Researcher: The site on our target, a polymerase nucleotidyl transferase domain-containing protein from Bacteroidota, mixes oily side chains with acids and arginines. A binder has to cover the former without stranding the charges of the latter.

The target is: MIDLIKNNTEALASICVEHYVKSLHLFGSAAKGDFNPKKSDLDFVVEFNDAIDPIDYADNFFSLLDALKQLFQKEVDLLSFRALRNQVIISEFNNTKVQLYAA

The starting minibinder is: MRLKEKIVRFAYHELDYAKKKGYPFENALEAVEVILEEYIEVDGKISEEFLREVFKEVEEKIEEIVDDEERLEKVKELQRERFEKLLKKQQ

Predicted structure:
Amino acid sequence: MIDLIKNNTEALASICVEHYVKSLHLFGSAAKGDFNPKKSDLDFVVEFNDAIDPIDYADNFFSLLDALKQLFQKEVDLLSFRALRNQVIISEFNNTKVQLYAA
Amino acid sequence: MRLKEKIVRFAYHELDYAKKKGYPFENALEAVEVILEEYIEVDGKISEEFLREVFKEVEEKIEEIVDDEERLEKVKELQRERFEKLLKKQQ
């Protein structure tokens, strides 16, 4: 499970640099080690660099989402950290998060 | 892609995620508002016409995703209240 991430660390870092990513975290079932490859999506939270131009936000968000899907060959859910307001999601994120990239 | 289209795509993504996971749609609307407010702060004043166009298109996505008529009306009212506050901040 985590091996899929570990085997792609350099590619992931390159993708994050290209997309103005300050940090990227995995959370949820994949982060807990309960991941079933056939049934579970990979859940990520991205924090973009504060200097990102707002006009580029959506482009970088969706390009990153597509890049993660391509890299891991899996269904991916992506959330924006600065827009995260759901307390259930925030709690799960804080309880399970694994940092994959930090600028 | 135009900025309006990018924002509406993000709104749809957030609404779809909330539906998929069974979360309140209020959080999706708040996520959209956060992005819009940051654009306003950096790029200066966004036109009222632009915001009303975004509101209309996001409302169309809400109608597309939310099946229950009572829940739909509550979500549309909430979105309207949030956008009215955003418009007042422009002034």
């Amino acid at each position: 499970m985590i091996d899929l991430i570990k085997n792609n660390t350099e590619a992931l870092a390159s993708i994050c640099v290209e997309h103005y990513v300050k940090s990227l975290h995995l959370f949820g079932s994949a982060a807990k080690g309960d991941f079933n490859p056939k049934k579970s999506d990979l859940d990520f939270v991205v924090e973009f660099n504060d200097a990102i131009d707002p006009i580029d936000y959506a482009d970088n968000f969706f390009s990153l989402l597509d890049a993660l899907k391509q890299l891991f060959q899996k269904e991916v859910d992506l959330l924006s950290f600065r827009a995260l307001r759901n307390q259930v999601i925030i709690s799960e994120f804080n309880n399970t998060k694994v940092q994959l990239y930090a600028a | 892609m135009r900025l309006k289209e990018k924002i509406v795509r993000f709104a749809y993504h957030e609404l779809d995620y909330a539906k998929k996971k069974g979360y309140p749609f209020e959080n999706a609307l708040e996520a959209v508002e956060v992005i819009l407010e940051e654009y306003i702060e950096v790029d200066g004043k966004i036109s009222e016409e632009f915001l009303r166009e975004v509101f209309k298109e996001v409302e169309e996505k809400i109608e597309e995703i939310v099946d229950d008529e009572e829940r739909l009306e509550k979500v549309k009212e909430l979105q309207r209240e949030r956008f009215e506050k955003l418009l007042k901040k422009q002034q």

Modeller: All structures and outcomes here come from computation, and none from experiment. The binder meets the site mainly with its first two helices and the loop between them. Each design adds mutations to the incumbent, the best binder so far, and is compared with it.

Researcher: If the binder carries E30D, does binding get stronger?

Modeller: No, predicted binding stays about the same, so E30 stays. On helix 2, glutamate forms a salt bridge with target R85. The shorter aspartate still touches that arginine but loses the bridge, which suggests the bridge is dispensable.

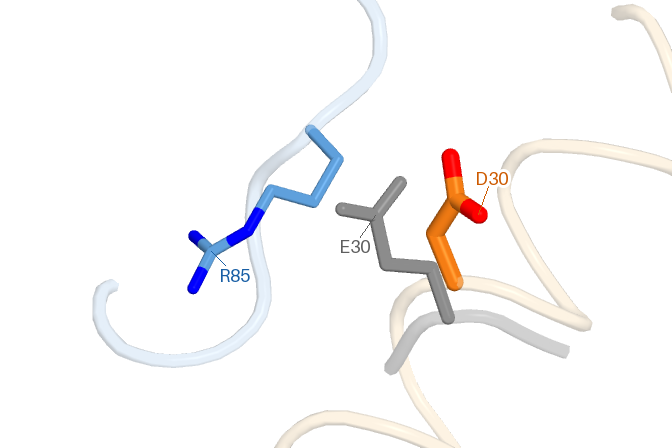
E30D beside target R85, with the old side chain gray, the new one orange and target residues blue. In every panel, a dashed line is a polar contact in that particular model; the text follows the consensus of the predictions, so the two can differ.

Researcher: Does H13R strengthen or weaken the complex?

Modeller: It weakens the modelled complex. H13, on helix 1, lies against target F61 and F62 and hydrogen-bonds to the backbone of target L78. The variant has no reliable structure, but a long, charged arginine plausibly suits those aromatic surroundings poorly.

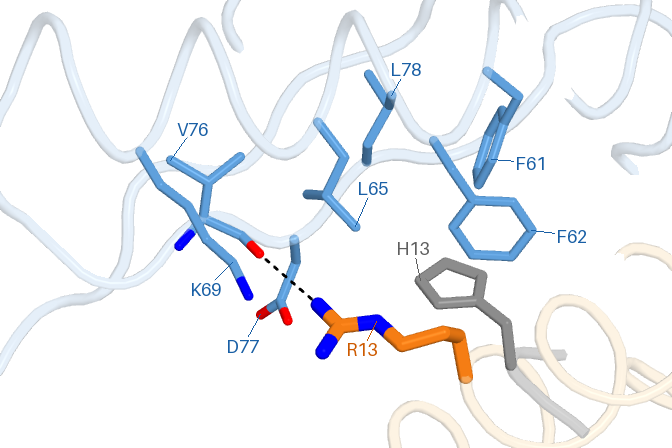
H13R with target F61, F62 and L78.

Researcher: Is L3V with E30K a gain in affinity?

Modeller: No, predicted affinity falls. Position 3 has no stable target contact either way, while K30 replaces attraction to target R85 with a like charge. Binder K6 and N27 also lose hydrogen bonds. Repulsion is a likely cause, though the mutations are not separated.

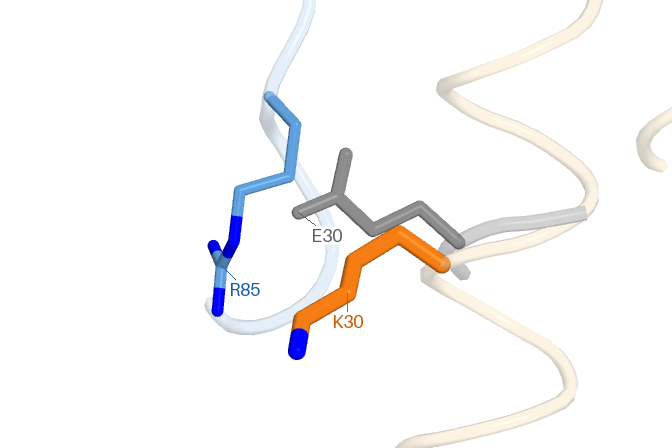
E30K beside target R85.

Researcher: Claim: the variant with K20Y and E30Y binds about as well as the incumbent. True or false?

Modeller: False; it is predicted to bind far worse. Neutral tyrosines cannot make the salt bridges from binder K20 to target D41 and D77, or from binder E30 to target R85. Their placement is uncertain, and neither can be blamed alone.

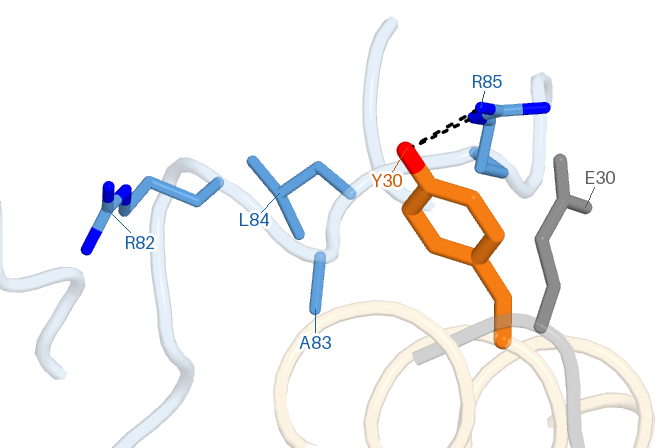
E30Y with target R82, A83 and R85.

Researcher: How should Y23F rank against the incumbent?

Modeller: Level in predicted binding, so Y23 stays. This loop residue touches target N86, V88 and I89, and phenylalanine keeps the two hydrophobic contacts. The hydroxyl appears to add little in this design.

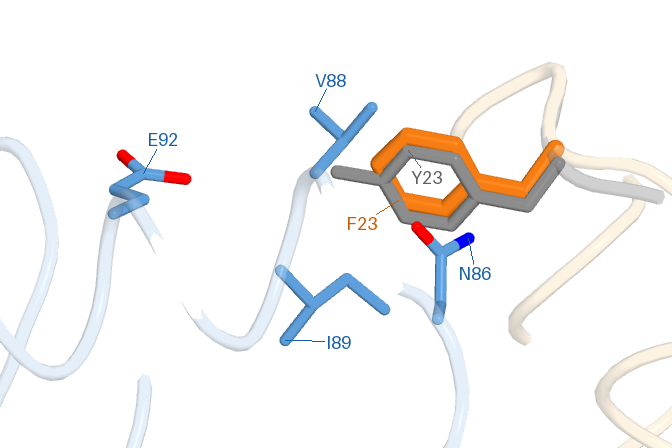
Y23F with target N86, V88, I89 and E92.

Researcher: Would binding get stronger with V34Y?

Modeller: No, it is expected to weaken. Valine on helix 2 only grazes target R82, A83 and R85, whereas tyrosine rests against all three. The added contact does not explain the loss.

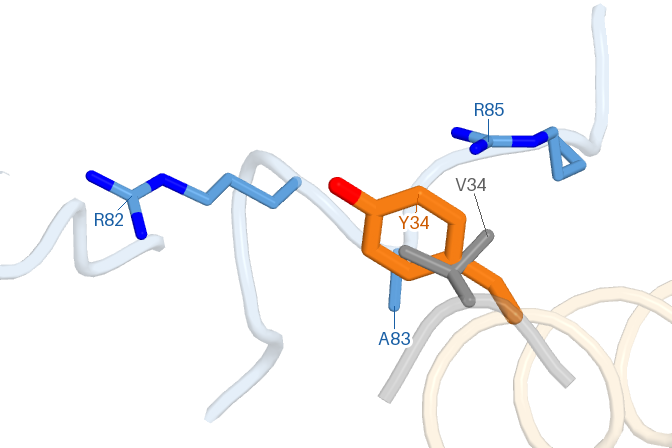
V34Y with target R82, A83 and R85.

Researcher: Does R9W make the complex stronger or weaker?

Modeller: Much weaker, by prediction. R9 on helix 1 lies against target F62. Tryptophan might seem a natural partner for that ring, but the variant cannot be placed with confidence. Perhaps the flexible arginine fits where a rigid indole cannot.

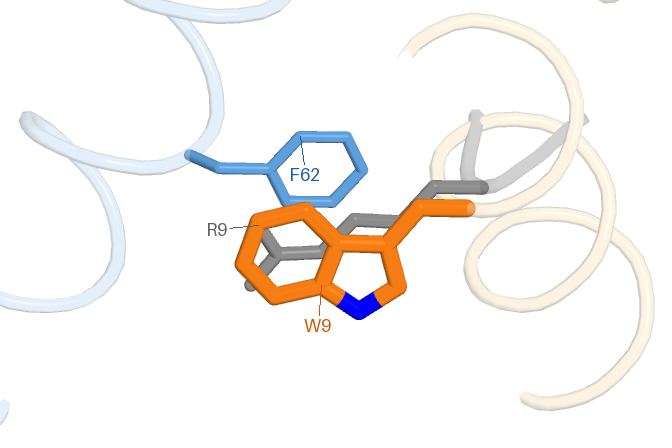
R9W beside target F62.

Researcher: Do N27H and Y39I together raise affinity?

Modeller: Yes, predicted affinity improves, and this becomes the incumbent. On helix 2, H27 still touches target N86, without asparagine's hydrogen bond, and I39 takes over tyrosine's contacts with target P54 and I55. A compact aliphatic group may suit that nonpolar patch, but either mutation could be responsible.

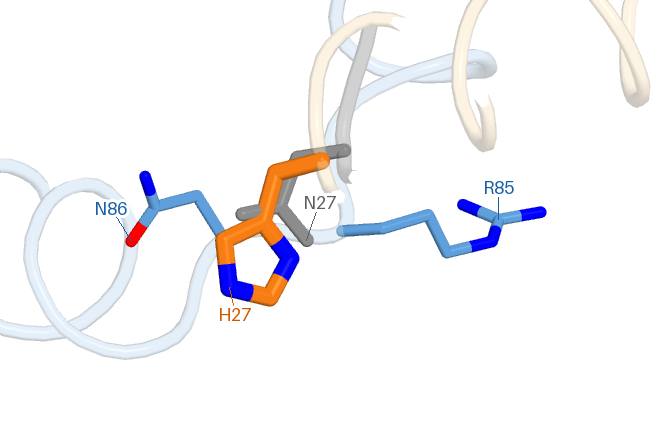
N27H with target R85 and N86.

Researcher: True or false: F10Y with E30Q binds about as well as the new incumbent?

Modeller: False; computed binding is worse. Y10 on helix 1 keeps the contacts with target F61 and F62 and adds Y57, while Q30 still touches target R85. Burying a hydroxyl or removing a charge near arginine could each cost something; the contacts do not settle it.

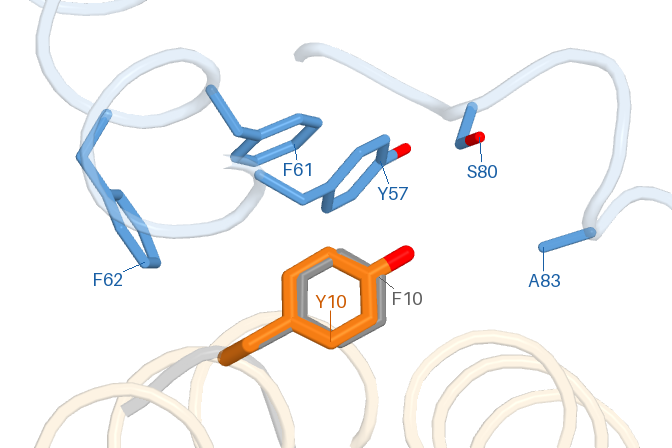
F10Y with target Y57, F61 and F62.

Researcher: Where does H13Y rank?

Modeller: Above the incumbent in predicted binding, so it is carried forward. By now H13 touches target F61 and F62 without its earlier hydrogen bond. Tyrosine keeps those contacts, reaches target L65 and bonds to the backbone of target L78. Its longer reach apparently serves both the oily cluster and the polar backbone.

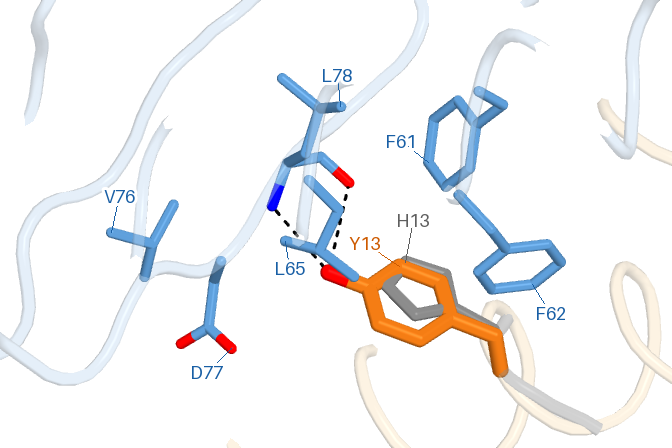
H13Y with target F61, F62, L65 and L78.

Researcher: If the binder carries Y23I and V42I, does it bind more strongly?

Modeller: No, modelled binding weakens. Here Y23 touches target I89 and hydrogen-bonds to target E92, whereas I23 hardly reaches the surface. Binder P24 and H27 lose contacts too. Position 42 touches target P54 either way, so the loop mutation is the likelier cause.

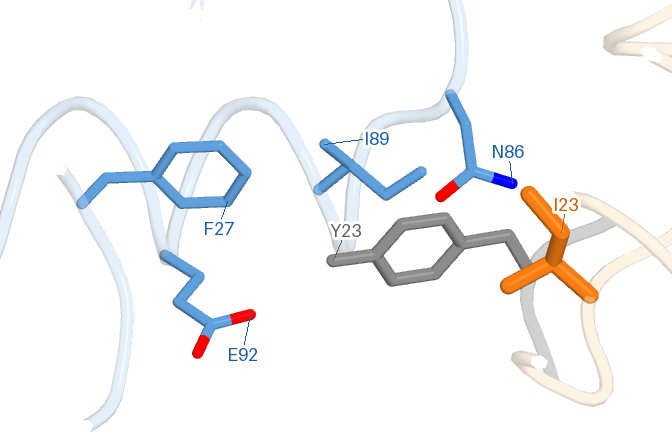
Y23I with target N86, I89 and E92.

Researcher: Does E38A strengthen or weaken the complex?

Modeller: It weakens it in the prediction. E38 on helix 2 rests against target P54 and R82 and forms a salt bridge with the arginine. Alanine keeps only the proline contact, suggesting that engaging target R82 matters.

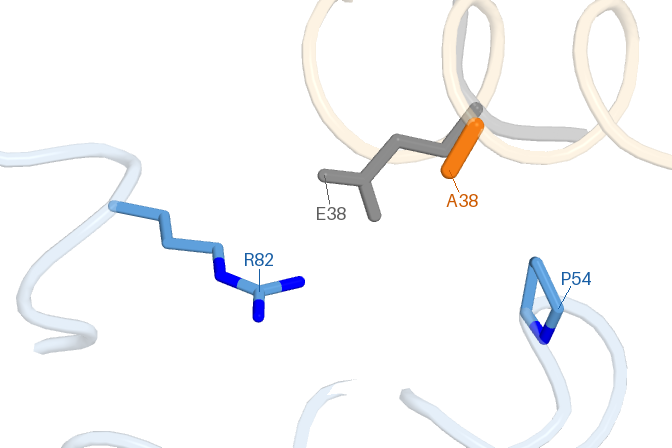
E38A with target P54 and R82.

Researcher: Is K21E a gain-of-affinity mutation?

Modeller: No, it reduces predicted affinity. K21 on helix 1 pairs with target D43 and D77. Glutamate gives up both bridges and puts negative charge near D77, while binder K20 loses its bridge to target D41. This acidic patch seems to want a positive partner.

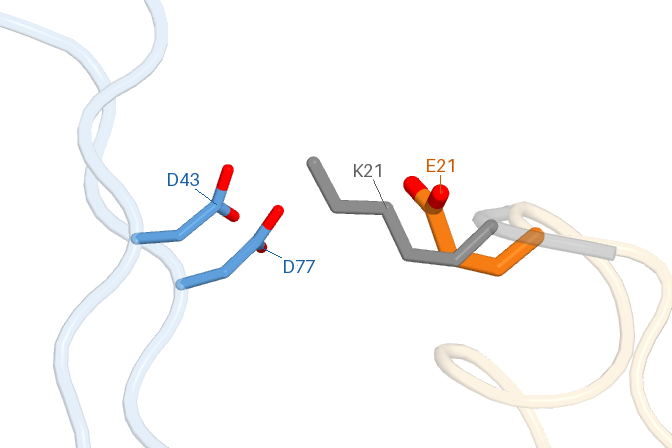
K21E with target D43 and D77.

Researcher: Claim: Y13F and the incumbent bind about equally. True or false?

Modeller: False; the variant is predicted to bind far worse. Phenylalanine still meets target F61, F62 and L65, but has no hydroxyl for the backbone of target L78. That points to the hydrogen bond as a major part of tyrosine's value.

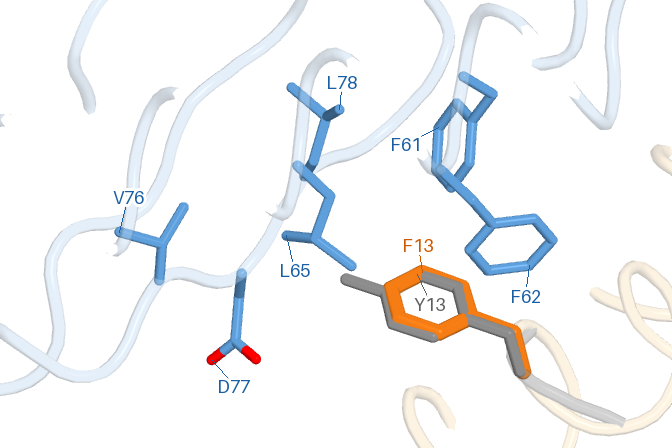
Y13F with target F61, F62, L65 and L78.

Researcher: How should Y13M be ranked?

Modeller: Far below the incumbent in computed binding. Methionine reaches the same hydrophobic target residues and likewise lacks the backbone bond. Other contacts shift too, but oily packing alone again appears insufficient.

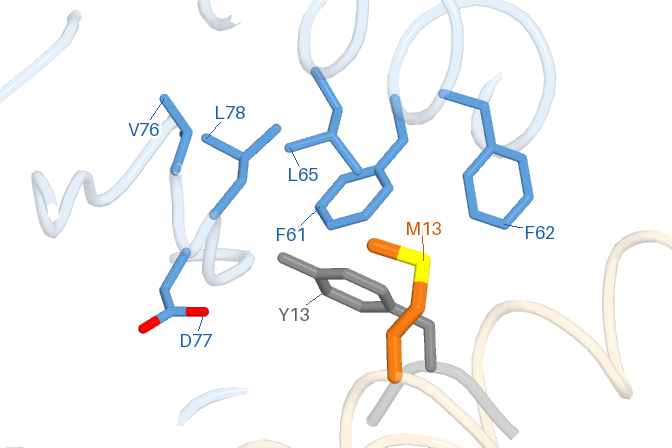
Y13M with target F61, F62, L65 and L78.

Researcher: Would E38D with Q79A make binding stronger?

Modeller: No, expected binding is about the same, and neither is kept. Aspartate preserves the salt bridge to target R82 and the contact with target P54, though it no longer lies along the arginine. Binder position 79, on helix 4, has no lasting target contact before or after.

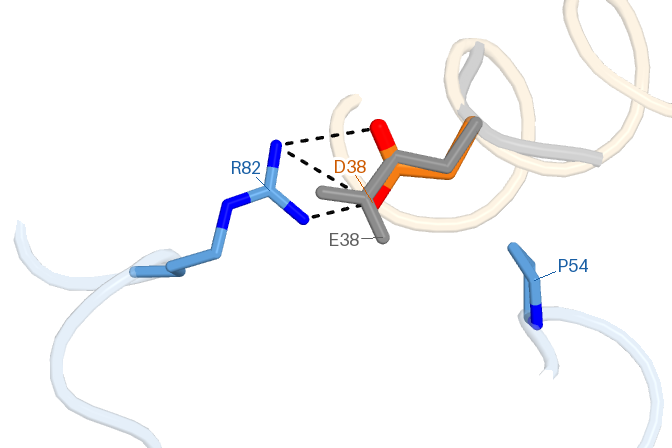
E38D with target P54 and R82.

Researcher: Does V42K strengthen the complex or weaken it?

Modeller: Neither, by prediction, so V42 stays. Lysine keeps the contact with target P54 and adds a salt bridge to target D53. The attraction may only repay the cost of shedding water and restraining a flexible side chain.

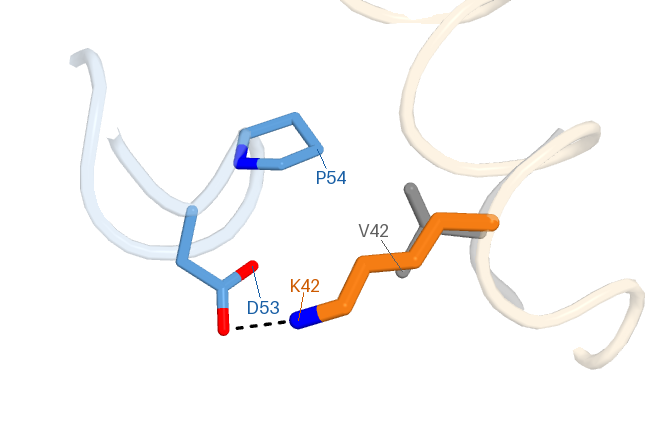
V42K with target D53 and P54.

Researcher: Is E30D with E38D a gain in affinity?

Modeller: Yes, predicted affinity improves, and both join the incumbent. D30 still touches target R85, and D38 still bridges to target R82. Meanwhile binder E33 and E37 gain salt bridges to target R85, so the shorter acids may let the helix settle differently. Each appears earlier in a design that only ties, so the gain may depend on their pairing or on the mutations already kept.

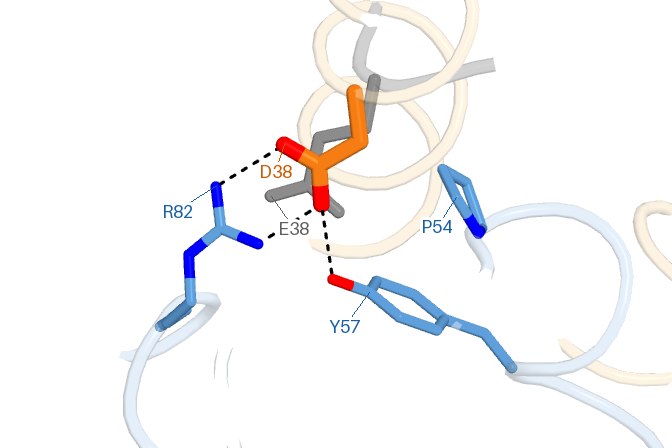
E38D with target P54, Y57 and R82.

Researcher: True or false: I35L binds about as well as the incumbent?

Modeller: False; it is predicted to bind better, and it is kept. Both side chains sit on helix 2 against target Y57, so the contacts do not explain the gain. Leucine's different branching may fit the ring or the helix more comfortably.

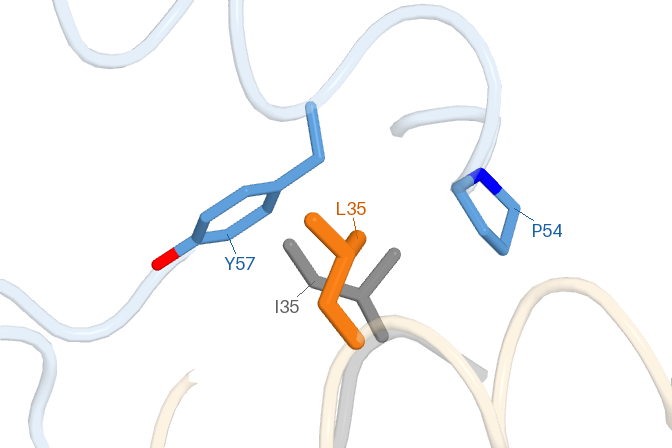
I35L with target P54 and Y57.

Researcher: Which design is best overall?

Modeller: The one carrying H13Y, N27H, E30D, I35L, E38D and Y39I. It is predicted to bind far better than the start, with a confidently modelled interface.

Its sequence is: MRLKEKIVRFAYYELDYAKKKGYPFEHALDAVEVLLEDIIEVDGKISEEFLREVFKEVEEKIEEIVDDEERLEKVKELQRERFEKLLKKQQ

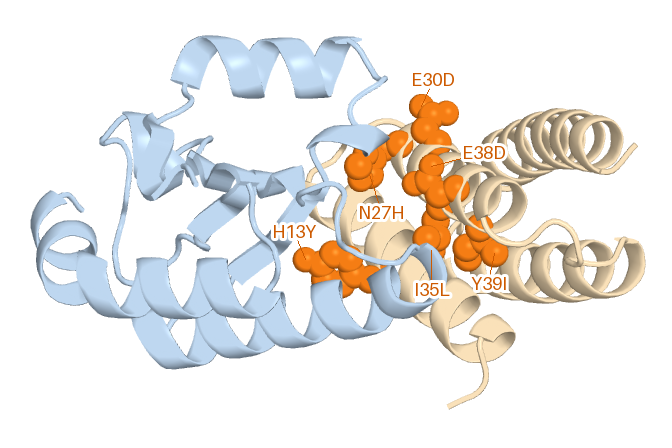
The final complex, with the target pale blue, the binder pale orange and side chains that differ from the start as orange spheres.

Researcher: What does this target want from a binder?

Modeller: The predictions most clearly favor tyrosine at binder position 13, with its ring against target F61, F62 and L65 and its hydroxyl bonded to the backbone of target L78. Binder R9 and F10 help cover that aromatic patch. They also favor leucine at 35 against target Y57, and probably an aromatic ring at 23 against target V88 and I89. Binder H27 and I39 are supported only as a pair.

For charge, they favor lysine at 21 facing target D43 and D77, and acids on helix 2 facing target R82 and R85, best as aspartates at both 30 and 38. They argue against like charges at those patches, removing the acid at 38, tryptophan at 9, tyrosine at 34, and giving up the hydroxyl at 13.